# Mutating a minibinder against the Uup C-terminal domain

The target was a bacterial protein containing an ABC transporter Uup C-terminal domain. Its site was a largely helical surface of aliphatic side chains and tryptophans, mixed with polar and charged residues.

Target sequence: MSVQNEMRRVKKTNLEHSARRLRMEIESLAQTISINLDCGLKNPEELPVNEVDSQWDELKSKWADLNVTLAEIKRLEAELT

Starting 64-residue minibinder: MSARELVAKAFRMFQRVIRDPESYDPEEFEELVREVERYAAEEPLPLAVRVLRRHVEMIEELVQ

Co-folded model of the target and the binder:
Amino acid sequence: MSVQNEMRRVKKTNLEHSARRLRMEIESLAQTISINLDCGLKNPEELPVNEVDSQWDELKSKWADLNVTLAEIKRLEAELT
Amino acid sequence: MSARELVAKAFRMFQRVIRDPESYDPEEFEELVREVERYAAEEPLPLAVRVLRRHVEMIEELVQ
């Protein structure tokens, strides 16, 4: 058992934990955005444009982080096989 | 298709891409885009057009 492979397994496990958290946060943001847009359909005065824009910016940032995290997990998986 | 039904379709596609990006079907998305533009051309509710186009933009940015 190589020390390098043990370090890769620990890193992969940490990245998998981060990816799971990011998915949960992204799903929550996406649901909130859709709810806010639906509320705006019923009451145009109450369309929270600034909140939706802020939530979308945050979602895009987390989406990018998730994709980087998943790619690194894939790279580590290939190195461990 | 009514405005409400089309908005619900756009909501469902956005949520599906978020939850399962591998389920993204470009042909299904292009059909949604055509439906949104058809709705926008034919006596639309202006706010519904904004909501529909916002969802199209969000889906497009996620799948790039």
């Amino acid at each position: 058992m190589s020390v390098q492979n043990e370090m890769r397994r620990v890193k992969k496990t940490n990245l998998e934990h981060s990816a799971r958290r990011l998915r949960m946060e992204i799903e929550s943001l996406a649901q909130t955005i859709s709810i806010n847009l639906d509320c705006g359909l019923k009451n145009p005065e109450e369309l929270p444009v600034n909140e939706v824009d802020s939530q979308w910016d945050e979602l895009k940032s987390k989406w990018a982080d998730l994709n980087v995290t998943l790619a690194e997990i894939k790279r580590l998986e290939a190195e461990l096989t | 298709m009514s405005a409400r039904e089309l908005v619900a379709k756009a909501f469902r596609m956005f949520q599906r891409v978020i939850r399962d990006p591998e389920s993204y079907d470009p042909e299904e998305f292009e059909e949604l885009v055509r439906e949104v533009e058809r709705y926008a051309a034919e006596e639309p509710l202006p706010l519904a057009v904004r909501v529909l186009r916002r969802h199209v933009e969000m889906i497009e940015e996620l799948v790039q």

Every structure and binding outcome here was computed, not measured. Each trial mutated the parent, meaning the best binder so far, and only a predicted gain replaced it.

## Trial 1: Phe14→Thr and Gln15→Ser

In binder helix 1, Phe14 lay against target Ala30 and Trp56, while Gln15 touched that alanine and hydrogen-bonded to its backbone. The binding prediction for the pair was a large loss. No reliable pose emerged, perhaps because the shorter side chains left this patch uncovered.

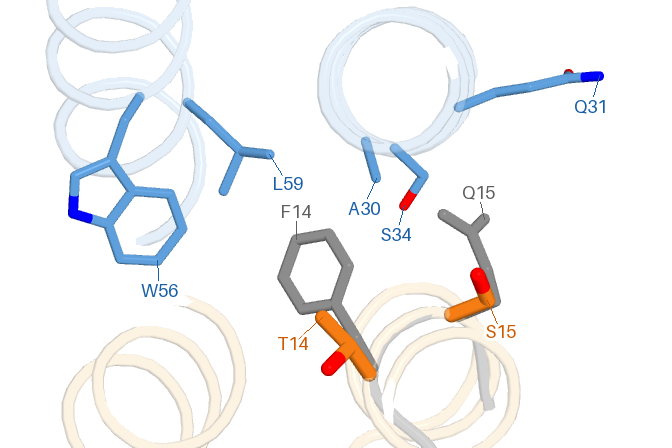
Phe14→Thr and Gln15→Ser overlaid on the parent's pose, with old side chains gray, new ones orange and target residues, including Ala30 and Trp56, blue. Each close-up shows one of several predicted models, with close polar atoms joined by dashes; a bond that most other predictions lack is treated as absent in the text.

## Trial 2: Val7→Ala and Leu62→Met

Val7 in helix 1 touched target Leu41, and Leu62 in helix 3 met target Trp56 and Trp63. Set against the parent, the variant was a much weaker predicted binder. It could not be placed confidently, and either mutation may have loosened the hydrophobic packing.

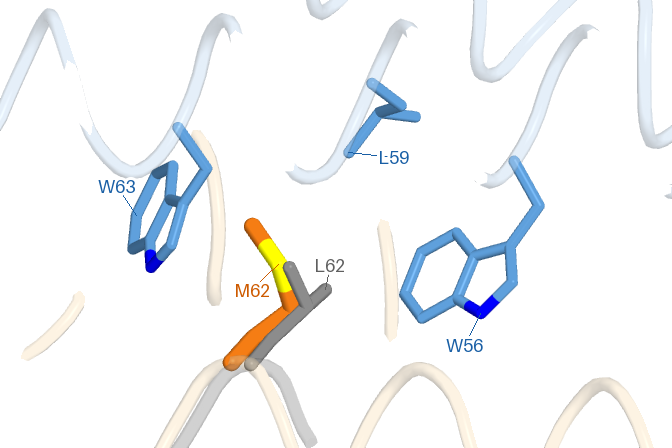
Leu62→Met beside target Trp56, Leu59 and Trp63.

## Trial 3: Arg54→His

Arg54 in helix 3 rested on target Leu37 and formed a salt bridge with target Asp53. Modelled binding was far weaker than the parent's. The pose became uncertain, possibly because histidine's mostly neutral ring both gave up the charge pair and fitted poorly.

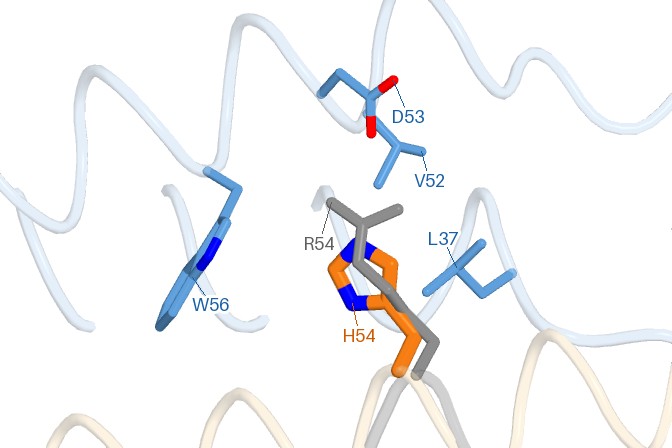
Arg54→His beside target Leu37 and Asp53.

## Trial 4: Phe11→Glu

Phe11 in helix 1 covered target Ser34. The computed result was a loss of binding. The binder changed pose, with Glu11 only grazing target Ser28, Leu29 and Thr32. Burying a carboxylate in the ring's place was probably costly.

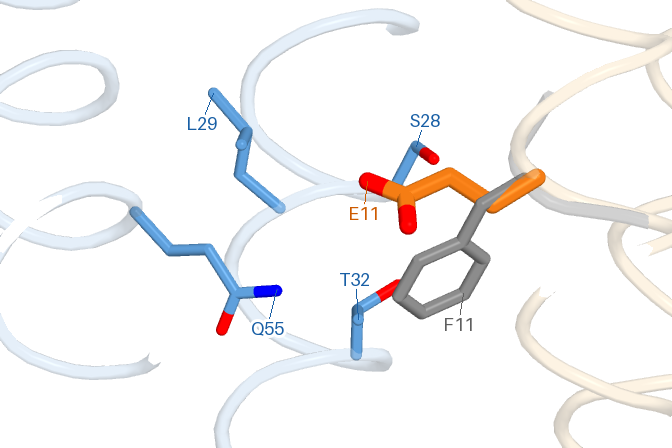
Phe11→Glu near target Ser28, Leu29 and Thr32, with the parent overlaid on the new pose.

## Trial 5: Phe14→Ile and Met58→Trp

Phe14 contacted target Ala30 and Trp56, and Met58 in helix 3 contacted target Ile33 and Trp56. The variant was predicted to bind much more weakly than the parent. No dependable complex was found, suggesting that shape mattered here as well as hydrophobicity.

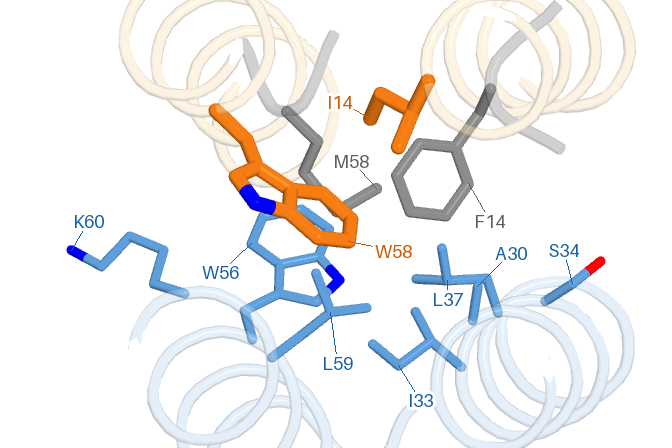
Phe14→Ile and Met58→Trp around target Ala30, Ile33 and Trp56.

## Trial 6: Val17→Trp

Val17 in helix 1 only brushed target Trp63. Expected binding fell far below the parent's, with no trustworthy pose. The indole may have crowded the binder's own helices, though the contacts did not establish a cause.

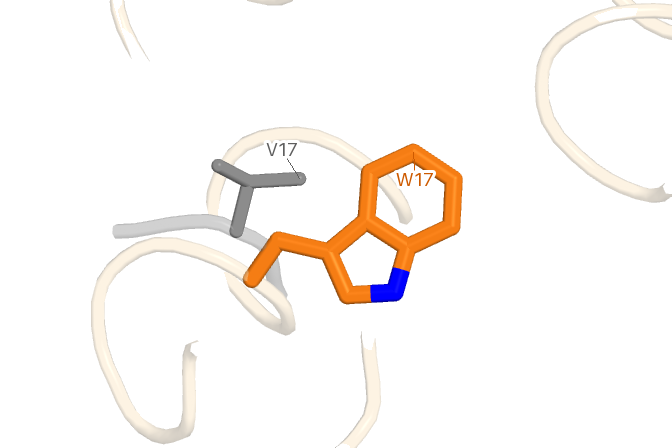
Val17→Trp, with no target residue close enough to draw.

## Trial 7: Val51→Leu and Met58→Arg

In helix 3, Val51 sat against target Leu37 and Leu41, and Met58 against target Ile33 and Trp56. The prediction was a large loss of binding, and placement became unreliable. A buried charge at position 58 was a plausible cause, as was extra bulk at 51.

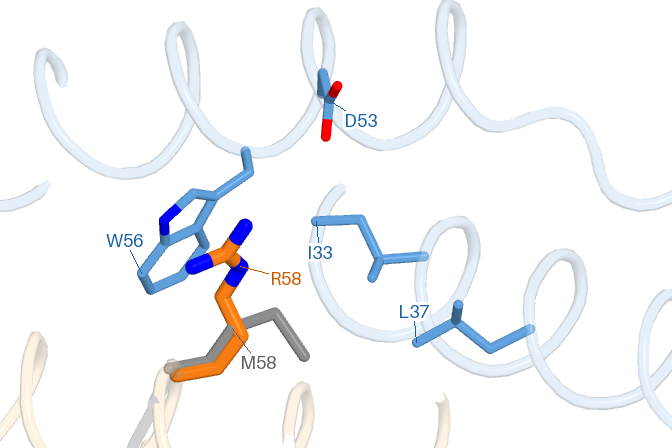
Met58→Arg overlaid on the parent's pose, near target Ile33 and Trp56.

## Trial 8: Pro46→Ser

Pro46, in the loop before helix 3, had no lasting target contact. Compared with the parent, the variant was a much stronger predicted binder and was carried forward. Ser46 also stayed off the target, but binder Leu47 reached target Leu41, and binder Arg50 reached target Leu47. Binder Arg4 no longer sat near the like-charged target Lys42. A more flexible loop may have let helix 3 settle better.

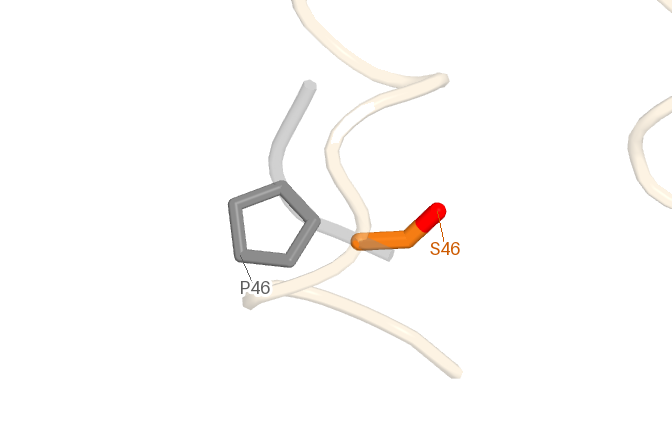
Pro46→Ser, with the parent overlaid on the new pose and no target residue within drawing range.

## Trial 9: Arg4→Gly and Arg19→Trp

In helix 1, Arg4 now had no stable partner, and Arg19 leaned on target Glu27. Computed binding was far weaker than the parent's, without a credible pose. Glycine may have destabilized the helix, or tryptophan may have been too bulky.

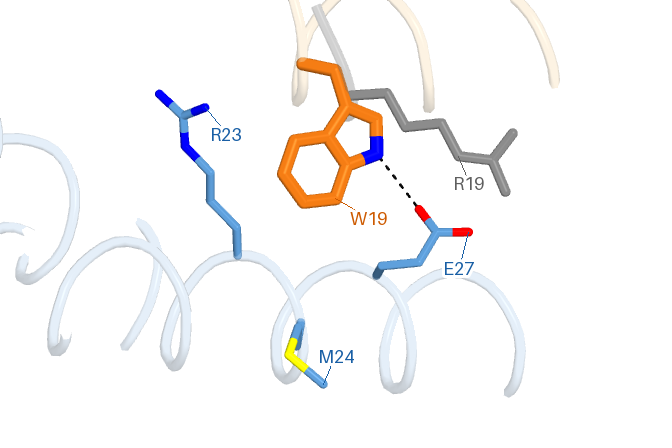
Arg19→Trp beside target Arg23, Met24 and Glu27.

## Trial 10: Glu31→Arg and His55→Tyr

Glu31 in helix 2 lay outside the interface, while His55 in helix 3 hydrogen-bonded to target Ser34 and touched target Leu37. The binding prediction was a gain, and both mutations were kept. Tyr55 preserved those contacts, Arg31 made no lasting ones, and binder Leu47 left target Leu41. Tyrosine may have filled the space better, but neither mutation was tested alone.

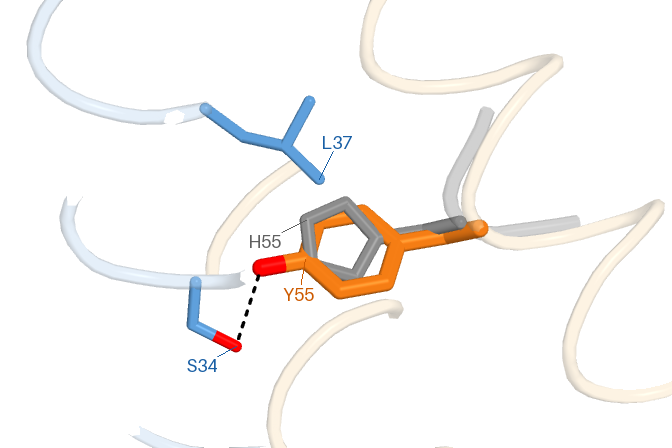
His55→Tyr beside target Ser34 and Leu37.

## Trial 11: Ile18→Ala

Ile18 in helix 1 pressed against target Ile26. The variant was modelled as a much weaker binder than the parent. Ala18 only skimmed target Ile26, Leu59 and Trp63. A methyl group probably left a hydrophobic gap that new contacts elsewhere could not offset.

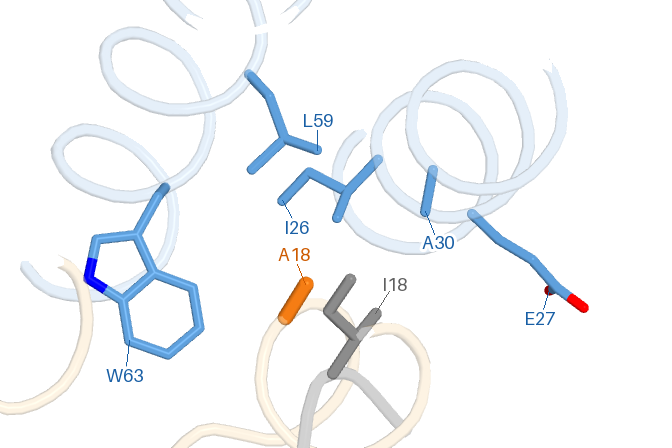
Ile18→Ala among target Ile26, Leu59 and Trp63.

## Trial 12: Glu61→Arg and Leu62→His

Both helix 3 residues touched target Trp56. Glu61 also formed a salt bridge with target Lys60, and Leu62 met target Trp63 through packing and a backbone hydrogen bond. Predicted binding was far below the parent's, with no convincing pose. Charge repulsion, added polarity beside the tryptophans, or both could have been responsible.

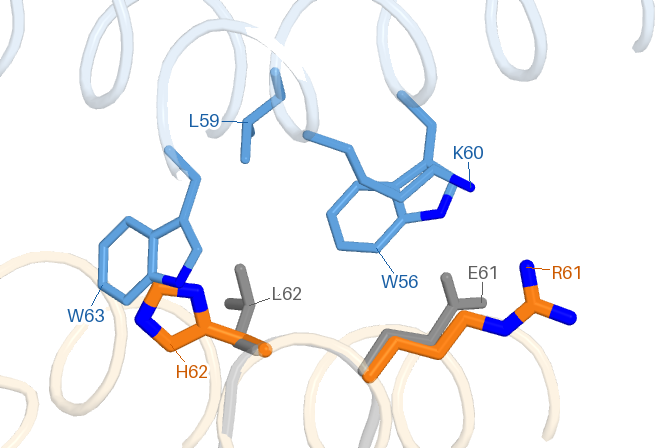
Glu61→Arg and Leu62→His overlaid on the parent's pose, near target Trp56, Lys60 and Trp63.

## Trial 13: Arg19→Ser

Arg19 lay against target Glu27. The computed outcome was essentially no change in binding, so the parent stayed. Ser19 hardly reached that glutamate, which suggested that the contact contributed little.

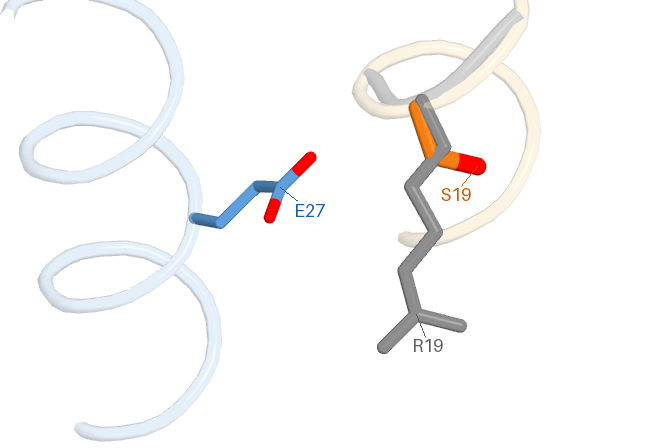
Arg19→Ser beside target Glu27.

## Trial 14: Glu61→Arg

Glu61, the partner of target Lys60 and Trp56, was now mutated alone. Set against the parent, this was a much weaker predicted binder, and it could not be docked reliably. The charge reversal was thus damaging by itself, probably by turning a salt bridge into repulsion.

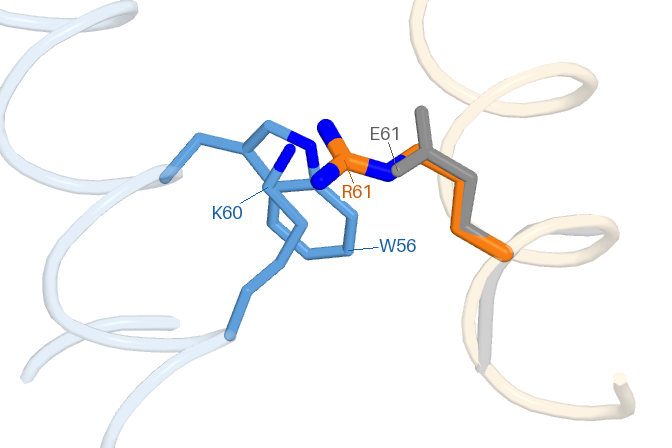
Glu61→Arg overlaid on the parent's pose, beside target Trp56 and Lys60.

## Trial 15: Phe11→Tyr and Gln64→Ser

Phe11 rested on target Ser34, and the binder's terminal Gln64 had no persistent contact. Modelled binding was stronger than the parent's, and both mutations were carried forward. Tyr11 kept the packing and added a hydrogen bond to target Gln31, binder Gln15 packed against target Ala30 again, and Ser64 remained free. The tyrosine hydroxyl offered a plausible explanation, although its effect was not isolated.

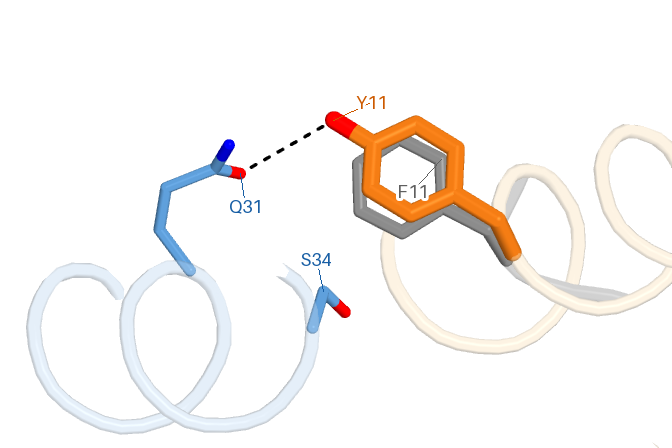
Phe11→Tyr beside target Gln31 and Ser34.

## Trial 16: Tyr11→Ala and Leu45→Ser

Tyr11 engaged target Gln31 and Ser34, while Leu45 sat in a binder loop off the interface. The prediction was a large loss of binding. The pose shifted, leaving Ala11 grazing target Thr32 and Ser45 without a partner. The ring may have anchored the binder, though the loop mutation could also have mattered.

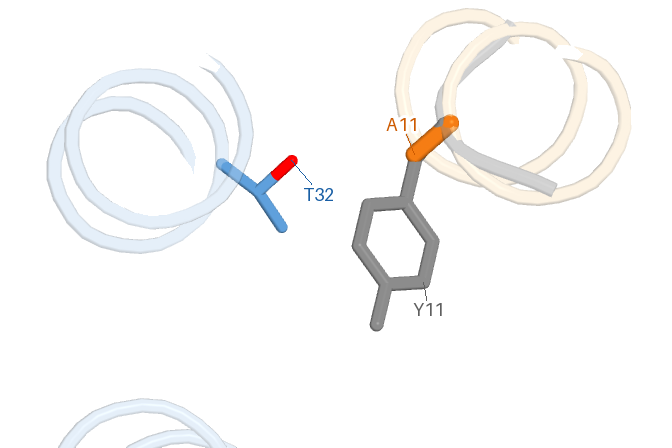
Tyr11→Ala near target Thr32, with the parent overlaid on the new pose.

## Trial 17: Leu47→Trp and Met58→Glu

Binder Leu47 in helix 3 touched target Pro44, and Met58 lay on target Ile33 and Trp56. The variant was expected to bind much more weakly than the parent. Its pose was unresolved, perhaps because of a buried carboxylate or an oversized indole.

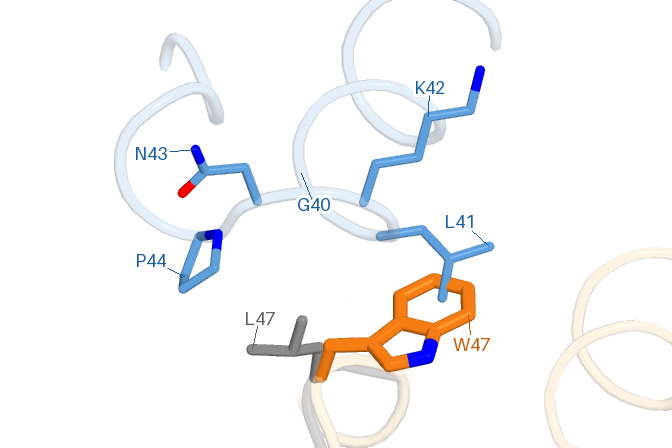
Leu47→Trp overlaid on the parent's pose, near target Gly40, Leu41 and Pro44.

## Trial 18: Arg50→Thr and Arg54→Ser

In helix 3, Arg50 contacted target Leu47, and Arg54 contacted target Leu37 and Asp53. Computed binding was weaker than the parent's. Thr50 scarcely reached its partner, while Ser54 kept the leucine contact without the salt bridge. Binder Phe14 and Val51 also lost their packing against target Trp56 and Leu37, respectively. Lost reach and charge probably loosened the interface.

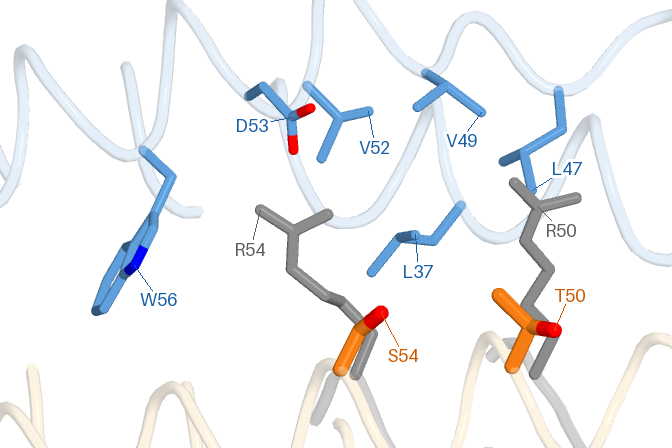
Arg50→Thr and Arg54→Ser near target Leu37, Leu47 and Asp53.

## The final design and what the target favored

The best design came from trial 15 and carried Phe11→Tyr, Glu31→Arg, Pro46→Ser, His55→Tyr and Gln64→Ser. It had a confidently modelled interface and far stronger predicted binding than the start.

Final sequence: MSARELVAKAYRMFQRVIRDPESYDPEEFERLVREVERYAAEEPLSLAVRVLRRYVEMIEELVS

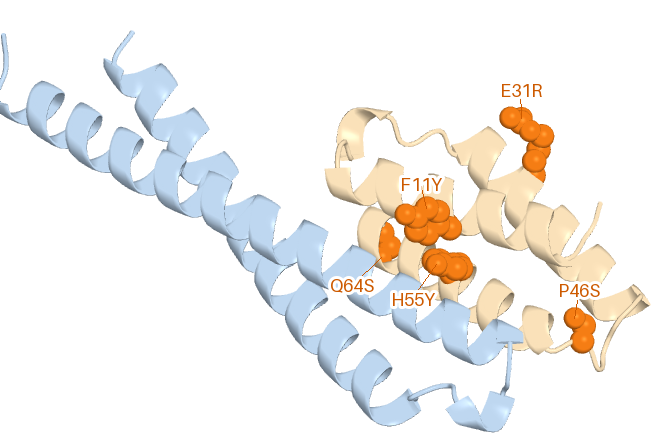
The final complex, with the target pale blue, the binder pale orange and side chains differing from the start as orange spheres.

The predictions favored a hydrophobic face across binder helices 1 and 3. Phe14, Ile18, Met58 and Leu62 covered the patch around target Ala30, Ile33, Trp56 and Trp63, while binder Val7 and Val51 met target Leu41. Of these, only Ile18 was tested alone. The preferred polar partners were binder Tyr11 and Tyr55, hydrogen-bonding to target Gln31 and Ser34, and binder Arg54 and Glu61, pairing with target Asp53 and Lys60. Serine was strongly favored over proline at binder loop position 46, and position 19 tolerated serine.

The predictions disfavored shrinking binder Ile18, reversing the charge at 61, or placing tryptophan at 17. Variants that lost the ring at 11 or 14, the arginine at 54 or the methionine at 58 also fared worse, although most carried a second mutation.